The binder covers an exposed strand of 1567_t:CDS:1, a protein from Ambispora gerdemannii, together with the hydrophobic patch and short helices beside it. The starting design, a 94-residue minibinder, pairs its second strand with that target strand and lays its first helix across the patch. All structures and outcomes described here are computed predictions, and none has been measured in an experiment.

Target sequence: MSSHEVTASGNICCRCKEISSSLYIDCIVTHSFMVVGMRFRGDHKFKKSDTITLELEPSNTYDKNAIKVMIDGIHKAYVTKNENVSIGDLMKKYSNYRITAHEKKNYNQSASLNLEYPWIVCERCCDTLQASRDYDYTY

Starting binder sequence: MSESEREARLTLKVEVEGPNGSPFEIEFSPTSDNPNLVLRAAMRIMASKSKDPKEIKKDLREAAEKAKSPEELVEALRKIAEKYFKKSEVTFTN

A model of the two together, with the target as the first chain:
């Protein structure tokens, strides 16, 4: 695209060169995952207003793929062992992810949280683009 | 009410294979102020994520041709998702 060219549909994905035929469609991708260990760390109940971050813990002697769930710098839970590799890979691939919670997703000894990131779908072709640099999500 | 015109949304929740071969639940939520674009994006996502892309595309095309309303298309998409994915949930807000 030249420096002063303005298109009706904005930036177009790799194969859609015609402005009138190419459409951006915003998509939110959400990965739900389970967290555990709150009972040992203040028995936190997650809520929508929590500001939740994930922190890799490669120094963990029991699991070098461990991921800490943090609120205001305080360790509240761990991502389950079954999911920490997958979630870790998403954390590395999508730097603009968010973690969200819902009050109804707290269970007896676990909770379900969401990792969310934006994704852009081109209506005309199979390839999709996230707003930054991501491509069609195969996992 | 003030946000309704900006938020046609389809939520497609499916089970996909994770990096370990383990099942991994993922949800796609295309949104647009144009509900037809949301529905077409959902159909493209379903086709791209199916193990049977040629077969699902035939069913999707037929559903698009037969549906007389967005609601009718959503119901058809729900049935197609049940056919091609182990676990699925489709919801539509317009």
């Amino acid at each position: 695209m030249s420096s002063h060219e303005v298109t009706a549909s904005g930036n177009i994905c790799c194969r859609c060169k015609e402005i009138s035929s190419s459409l951006y469609i915003d998509c939110i991708v959400t990965h739900s995952f389970m967290v555990v260990g709150m009972r040992f760390r203040g028995d936190h109940k997650f809520k929508k207003s929590d500001t939740i971050t994930l922190e890799l813990e490669p120094s963990n002697t029991y699991d070098k793929n461990a991921i800490k769930v943090m609120i205001d710098g305080i360790h509240k839970a761990y991502v389950t062992k079954n999911e920490n590799v997958s979630i870790g890979d998403l954390m590395k691939k999508y730097s603009n992810y968010r973690i969200t919670a819902h009050e109804k997703k707290n269970y007896n000894q676990s909770a379900s949280l969401n990792l969310e990131y934006p994704w852009i779908v081109c209506e005309r072709c199979c390839d999709t683009l996230q707003a930054s640099r991501d491509y069609d999500y195969t996992y | 009410m003030s946000e309704s015109e900006r938020e046609a949304r389809l939520t497609l929740k499916v089970e996909v294979e994770g990096p370990n071969g383990s099942p991994f639940e993922i949800e796609f939520s295309p949104t647009s102020d144009n509900p037809n674009l949301v529905l077409r994006a959902a159909m493209r996502i379903m086709a791209s994520k199916s193990k049977d892309p040629k077969e699902i595309k035939k069913d999707l095309r037929e559903a698009a041709e037969k549906a007389k309303s967005p609601e009718e298309l959503v119901e058809a998409l729900r049935k197609i998702a049940e056919k091609y994915f182990k676990k699925s949930e489709v919801t539509f807000t317009n």

Each round makes one or more substitutions in the parent, the best design up to that point. Substituted residues always belong to the binder.

## Round 1: E25K+E27F

The predicted effect of E25K+E27F is negative, and the starting design remains the parent. Both positions lie on the second strand, where E25 only grazes target T30, H31 and S32, and E27 forms a backbone hydrogen bond with target T30. The variant cannot be placed reliably on the target. Backbone pairing does not require glutamate, so the shift in charge may matter, but the contacts do not settle the cause.

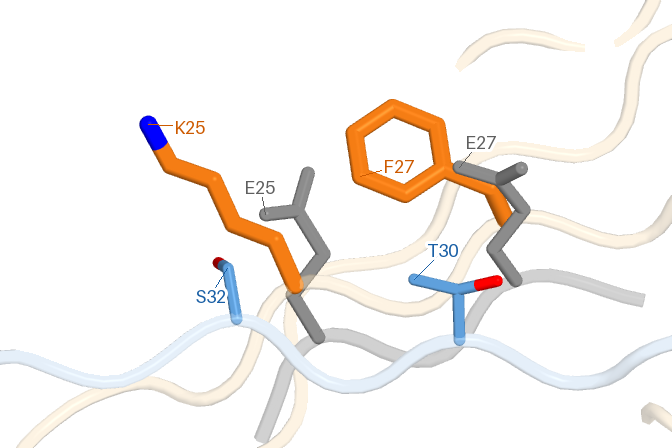
E25K+E27F near target T30 and S32, with old side chains in gray, new ones in orange and target residues in blue. Here and below, any dashes link polar atoms that lie close in one sampled model; the text follows the consensus of the predictions, so the two can differ.

## Round 2: E17L+S29D

E17L+S29D has a strongly negative predicted effect and is dropped. In the parent, E17 on the first strand just brushes target Y139, while S29 on the second pairs its backbone with target I28. No dependable binding arrangement emerges for the variant. Aspartate is a poor strand former and could unsettle the pairing, although its share cannot be separated from that of E17L.

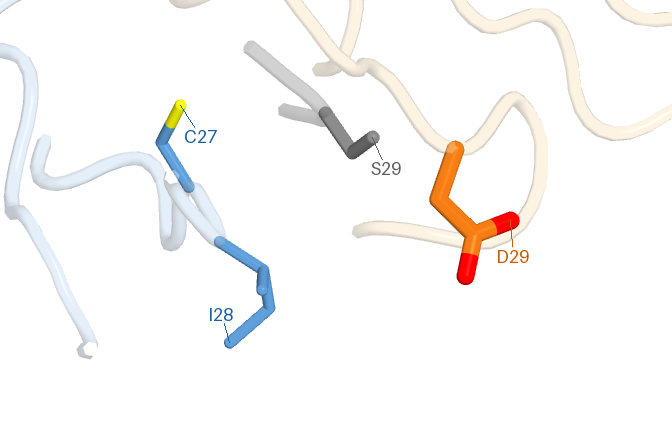
S29D, overlaid on the parent's pose, beside target C27 and I28.

## Round 3: R40H+K57E

With R40H+K57E the predicted effect is negative, so the parent stays. R40, on the first helix, rests against target E123 and forms a salt bridge with it, whereas K57, on the second helix, has no persistent target contact. The variant's placement is uncertain. Histidine is shorter than arginine and mostly uncharged, making loss of the salt bridge a plausible explanation.

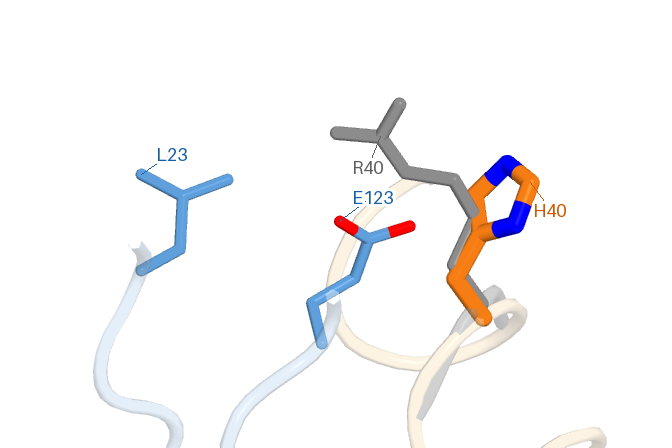
R40H, superimposed on the parent's pose, with target L23 and E123.

## Round 4: R44K+I45Q

R44K+I45Q is strongly negative in its predicted effect and is not kept. On the parent's first helix, R44 lies against target E123 and C126 and hydrogen bonds to the E123 backbone, while I45 covers target W119 and V121. The variant has no trustworthy docked structure. Polar glutamine probably suits that hydrophobic surface poorly, and lysine may not reproduce arginine's contacts.

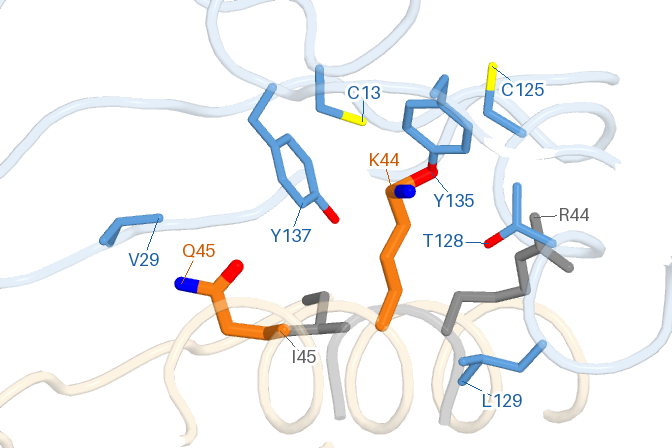
R44K+I45Q with target residues including C13, V29, C125 and L129.

## Round 5: G18F+S29Y

For G18F+S29Y, the predicted effect is large and negative, leaving the parent in place. G18, on the first strand, has only marginal contact with target Y139, and S29 bonds to the backbone of target I28. How the variant would sit is unresolved. A bulky ring replacing glycine could disturb the binder's own fold, though the tyrosine may also contribute.

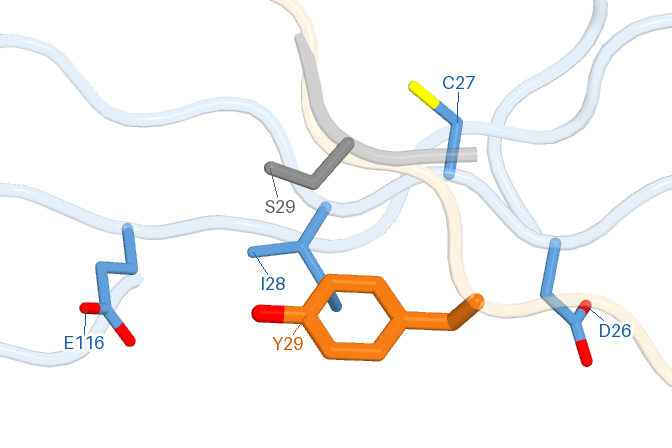
S29Y, laid onto the parent's pose, near target D26, C27, I28 and E116.

## Round 6: E17Q+S29P

E17Q+S29P gives a negative predicted effect and is set aside. E17 is peripheral, skimming target Y139, but S29 sits within the paired strand opposite target I28. The variant cannot be docked with confidence. Proline lacks an amide hydrogen and restricts the backbone, so disrupted strand pairing is a reasonable inference.

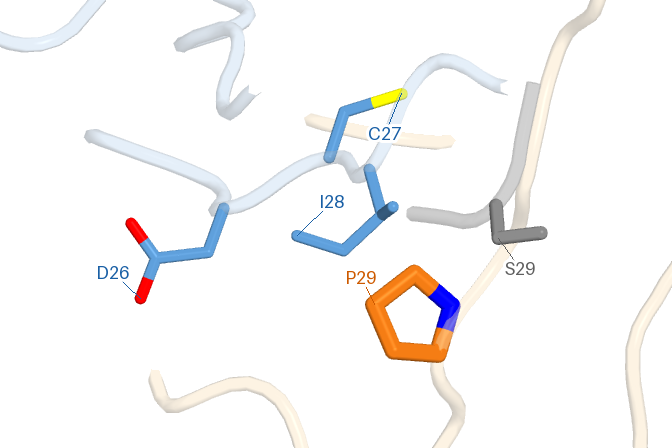
S29P, overlaid on the parent's pose, with target D26, C27 and I28.

## Round 7: F28M+A41W

The effect predicted for F28M+A41W is strongly negative, and neither substitution is retained. F28, on the second strand, nestles against target C27, V29 and W119, while A41, on the first helix, meets target I25 and V121. No reliable complex is obtained for the variant. Tryptophan may be too large for the space alanine occupies, and methionine gives up an aromatic face.

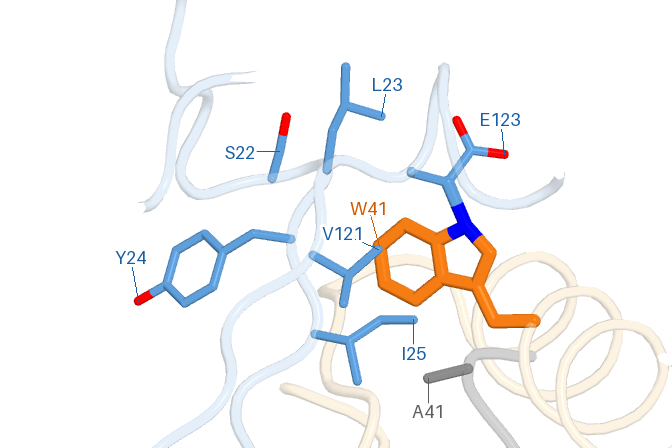
A41W among target L23, Y24, I25, V121 and E123.

## Round 8: R44F

R44F has a positive predicted effect, and this design becomes the parent. Arginine's hydrogen bond to the target E123 backbone gives way to a phenyl ring contacting target C13, V121, C125 and C126. This patch of cysteines and valine appears to suit a hydrophobic ring better than a charged group.

The binder also shifts on the target. Its L37 now reaches target E123, while its R40 stops leaning on E123 and gains a salt bridge with target D127. The gain belongs to this single substitution, though it may arise partly through the repositioning.

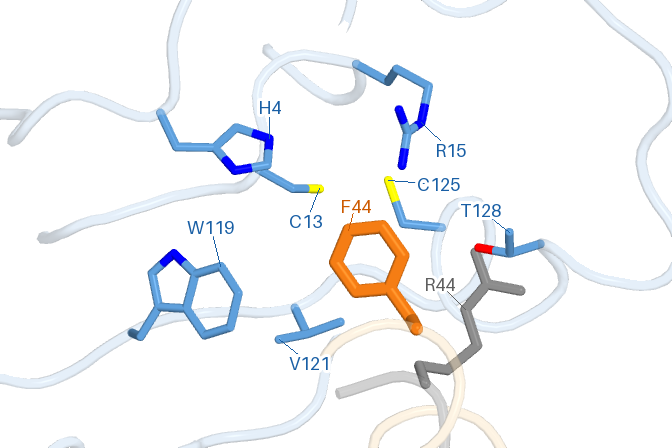
R44F with target residues including C13, W119, V121 and C125.

## Round 9: S22T+F28Y

For S22T+F28Y the predicted effect is positive, and both are carried forward alongside R44F. On the second strand, T22 only grazes target N82, as serine does. Y28 keeps the ring's contacts with target V29 and W119 but loses C27.

Farther away, binder P35 gains contact with target Y137, and binder N36 meets target D134 and hydrogen bonds to the backbone of target Y135. This added engagement of the target's C-terminal loop may explain the gain, but neither substitution can be credited alone.

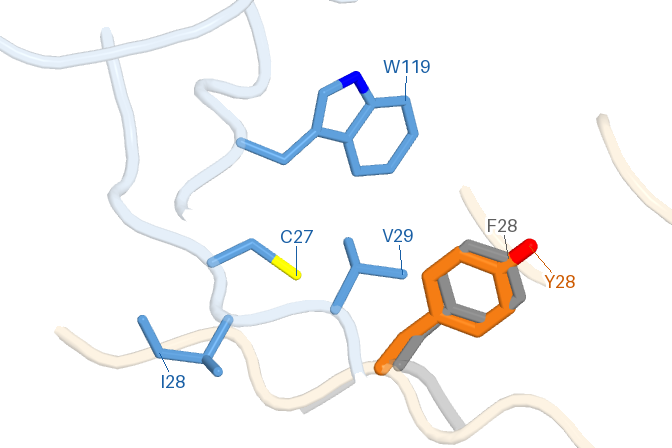
F28Y beside target C27, I28, V29 and W119.

## Round 10: F24M+S29L

F24M+S29L yields a positive predicted effect, so both join the parent. F24 contacts target H31 and S86, whereas M24 retains only S86. L29 preserves the backbone bond to target I28. Meanwhile, binder T22 settles against target N82 and hydrogen bonds to its backbone, and binder Y28 recovers target C27. Flexible methionine may let the strand seat better, or leucine may stabilize it; their contributions are not separated.

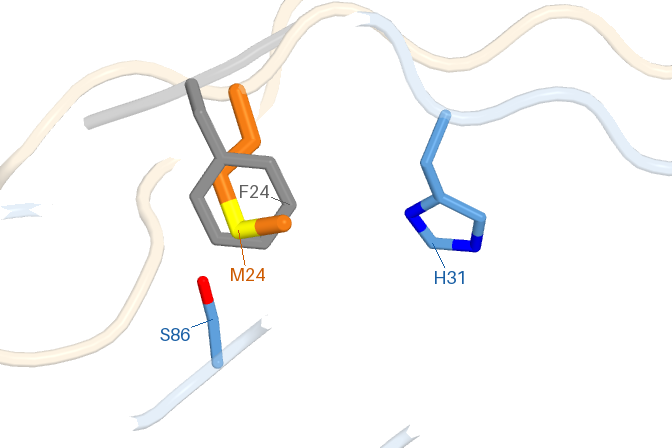
F24M next to target H31 and S86.

## Round 11: L29M+R40Y

The predicted effect of L29M+R40Y is strongly negative, and the parent is unchanged. L29 pairs with target I28 through its backbone, and R40 by now forms salt bridges with target D127 and D134. The variant has no well-defined position on the target. Methionine should still permit strand pairing, so removing the positive charge beside these aspartates is the likelier cause.

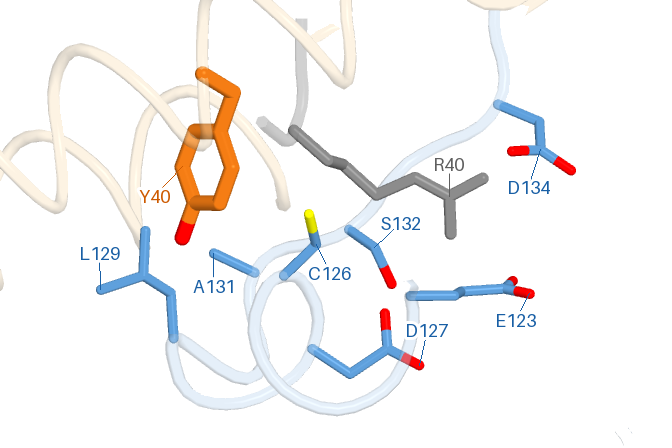
R40Y, superimposed on the parent's pose, near target E123, C126, D127 and D134.

## Round 12: A47F+R61E

A47F+R61E is about neutral in its predicted effect and is not adopted. On the first helix, A47 scarcely reaches target L129, while F47 contacts target L129, A131 and R133, with a backbone hydrogen bond to R133. On the second helix, E61 gives up arginine's packing against target L129 and A131 and its hydrogen bond to the L129 backbone.

The binder shifts, bringing its P19 and M24 onto target Y139 while its P35 and N36 lose their hold on the C-terminal loop. Gains and losses seem to cancel.

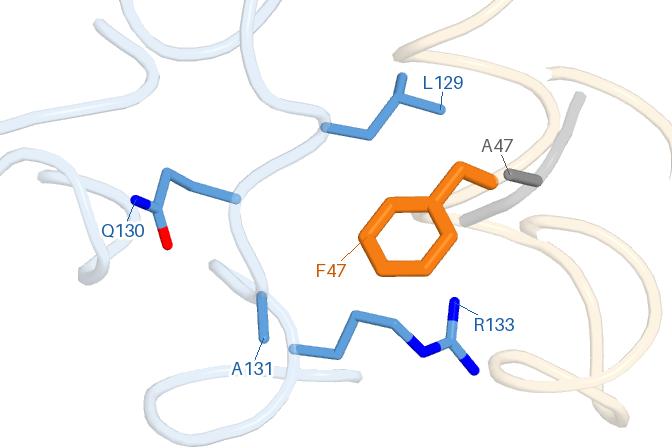
A47F with target L129, Q130, A131 and R133.

## Round 13: P70W

P70W has an essentially neutral predicted effect, and the parent keeps proline. P70, on the third helix, sits against target Y135 and Y137, but tryptophan makes no lasting target contact. Binder P35 and N94 also lose target Y137. These losses carry little apparent cost, suggesting that this edge of the interface is secondary.

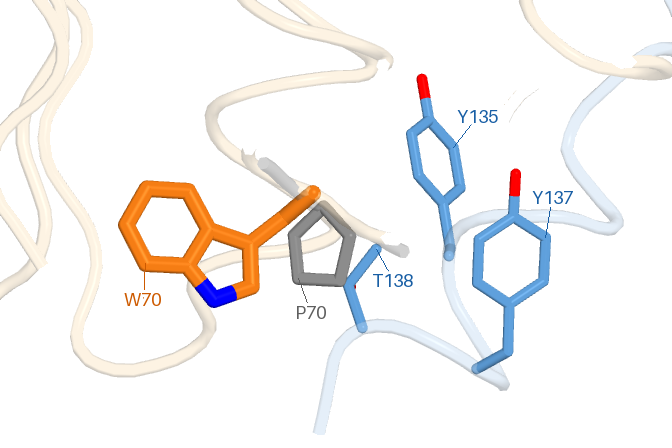
P70W near target Y135, Y137 and T138.

## Round 14: L37V

With L37V, the predicted effect is negative, so leucine stays. L37 reaches from the first helix to both target I25 and E123, while the shorter valine touches only I25. The lost reach probably matters, and valine's lower preference for helices may add to the cost.

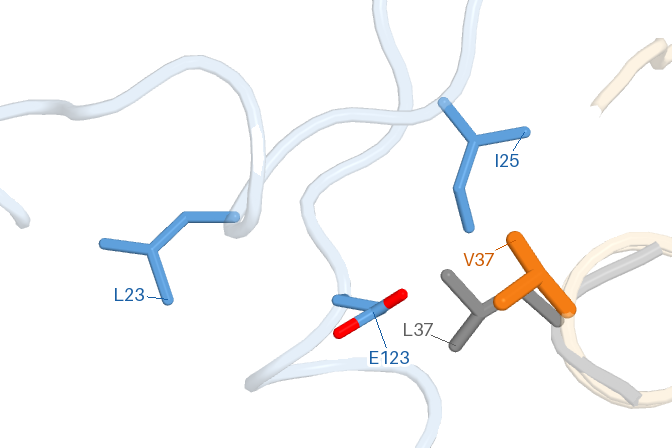
L37V beside target L23, I25 and E123.

## Round 15: L29Y+L60I

L29Y+L60I produces a negative predicted effect and is discarded. Y29 keeps the backbone bond with target I28 and also lies against that residue, so tyrosine here is compatible with strand pairing. On the second helix, I60 loses leucine's contact with target L129. Binder R6 gains a salt bridge with target E116, but binder R40 loses its bridge with target D127. The losses appear to outweigh the additions.

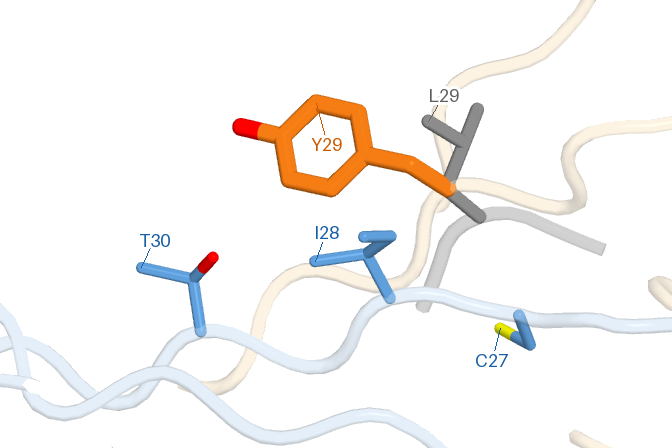
L29Y with target C27, I28 and T30.

## Round 16: M24Y+L60T

For M24Y+L60T, the predicted effect is strongly negative, and the parent stands. Y24 contacts target H31 in place of methionine's partner S86, and the small, polar T60 no longer holds target L129. Binder F44 picks up L129, but binder T22 and R61 lose their hydrogen bonds to the backbones of target N82 and L129, respectively. Loosening in two separate regions could account for the size of the drop.

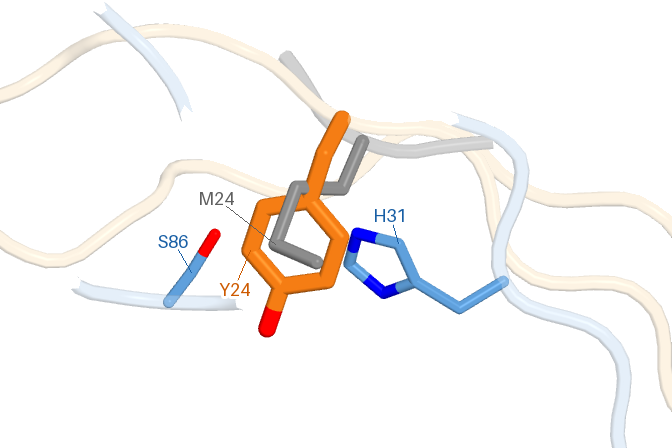
M24Y beside target H31 and S86.

## The resulting design

The best design overall is that of round 10, carrying S22T+F24M+F28Y+S29L+R44F. Relative to the start, the combined predicted effect is strongly positive, and the interface is modelled with confidence.

Final binder sequence: MSESEREARLTLKVEVEGPNGTPMEIEYLPTSDNPNLVLRAAMFIMASKSKDPKEIKKDLREAAEKAKSPEELVEALRKIAEKYFKKSEVTFTN

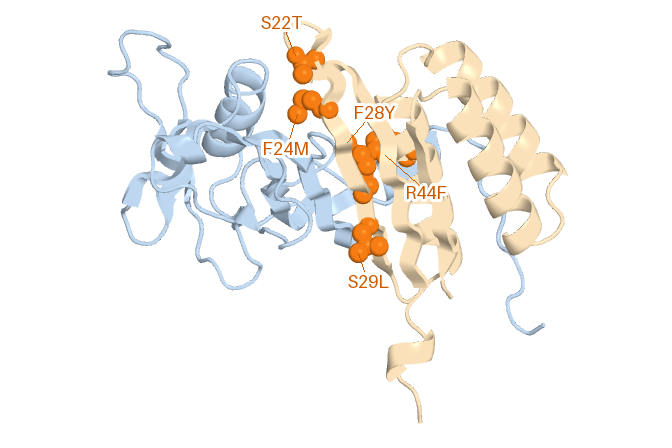
The whole final complex, with the target in pale blue, the binder in pale orange and side chains that differ from the start as orange spheres.

## What the target wants

The predictions favor a binder strand whose positions 25, 27, 29 and 31 pair through the backbone with target S32, T30, I28 and D26. Along it, they favor an aromatic ring at 28 against target V29 and W119, threonine at 22 near target N82, methionine at 24 against target S86, and leucine at 29, although these choices are tested only in pairs.

On the binder's first helix, the clearest preferences are phenylalanine at 44 for the target's cysteine-rich patch and leucine over valine at 37. Paired substitutions also point to arginine at 40 for target D127 and D134, a small residue at 41, and a hydrophobic one at 45 for target W119. On the second helix, they support leucine at 60 against target L129.

With the same caution about paired changes, the predictions argue against aspartate or proline at binder position 29, bulk at 18 or 41, loss of the positive charge at 40, and polar side chains at 45 or 60.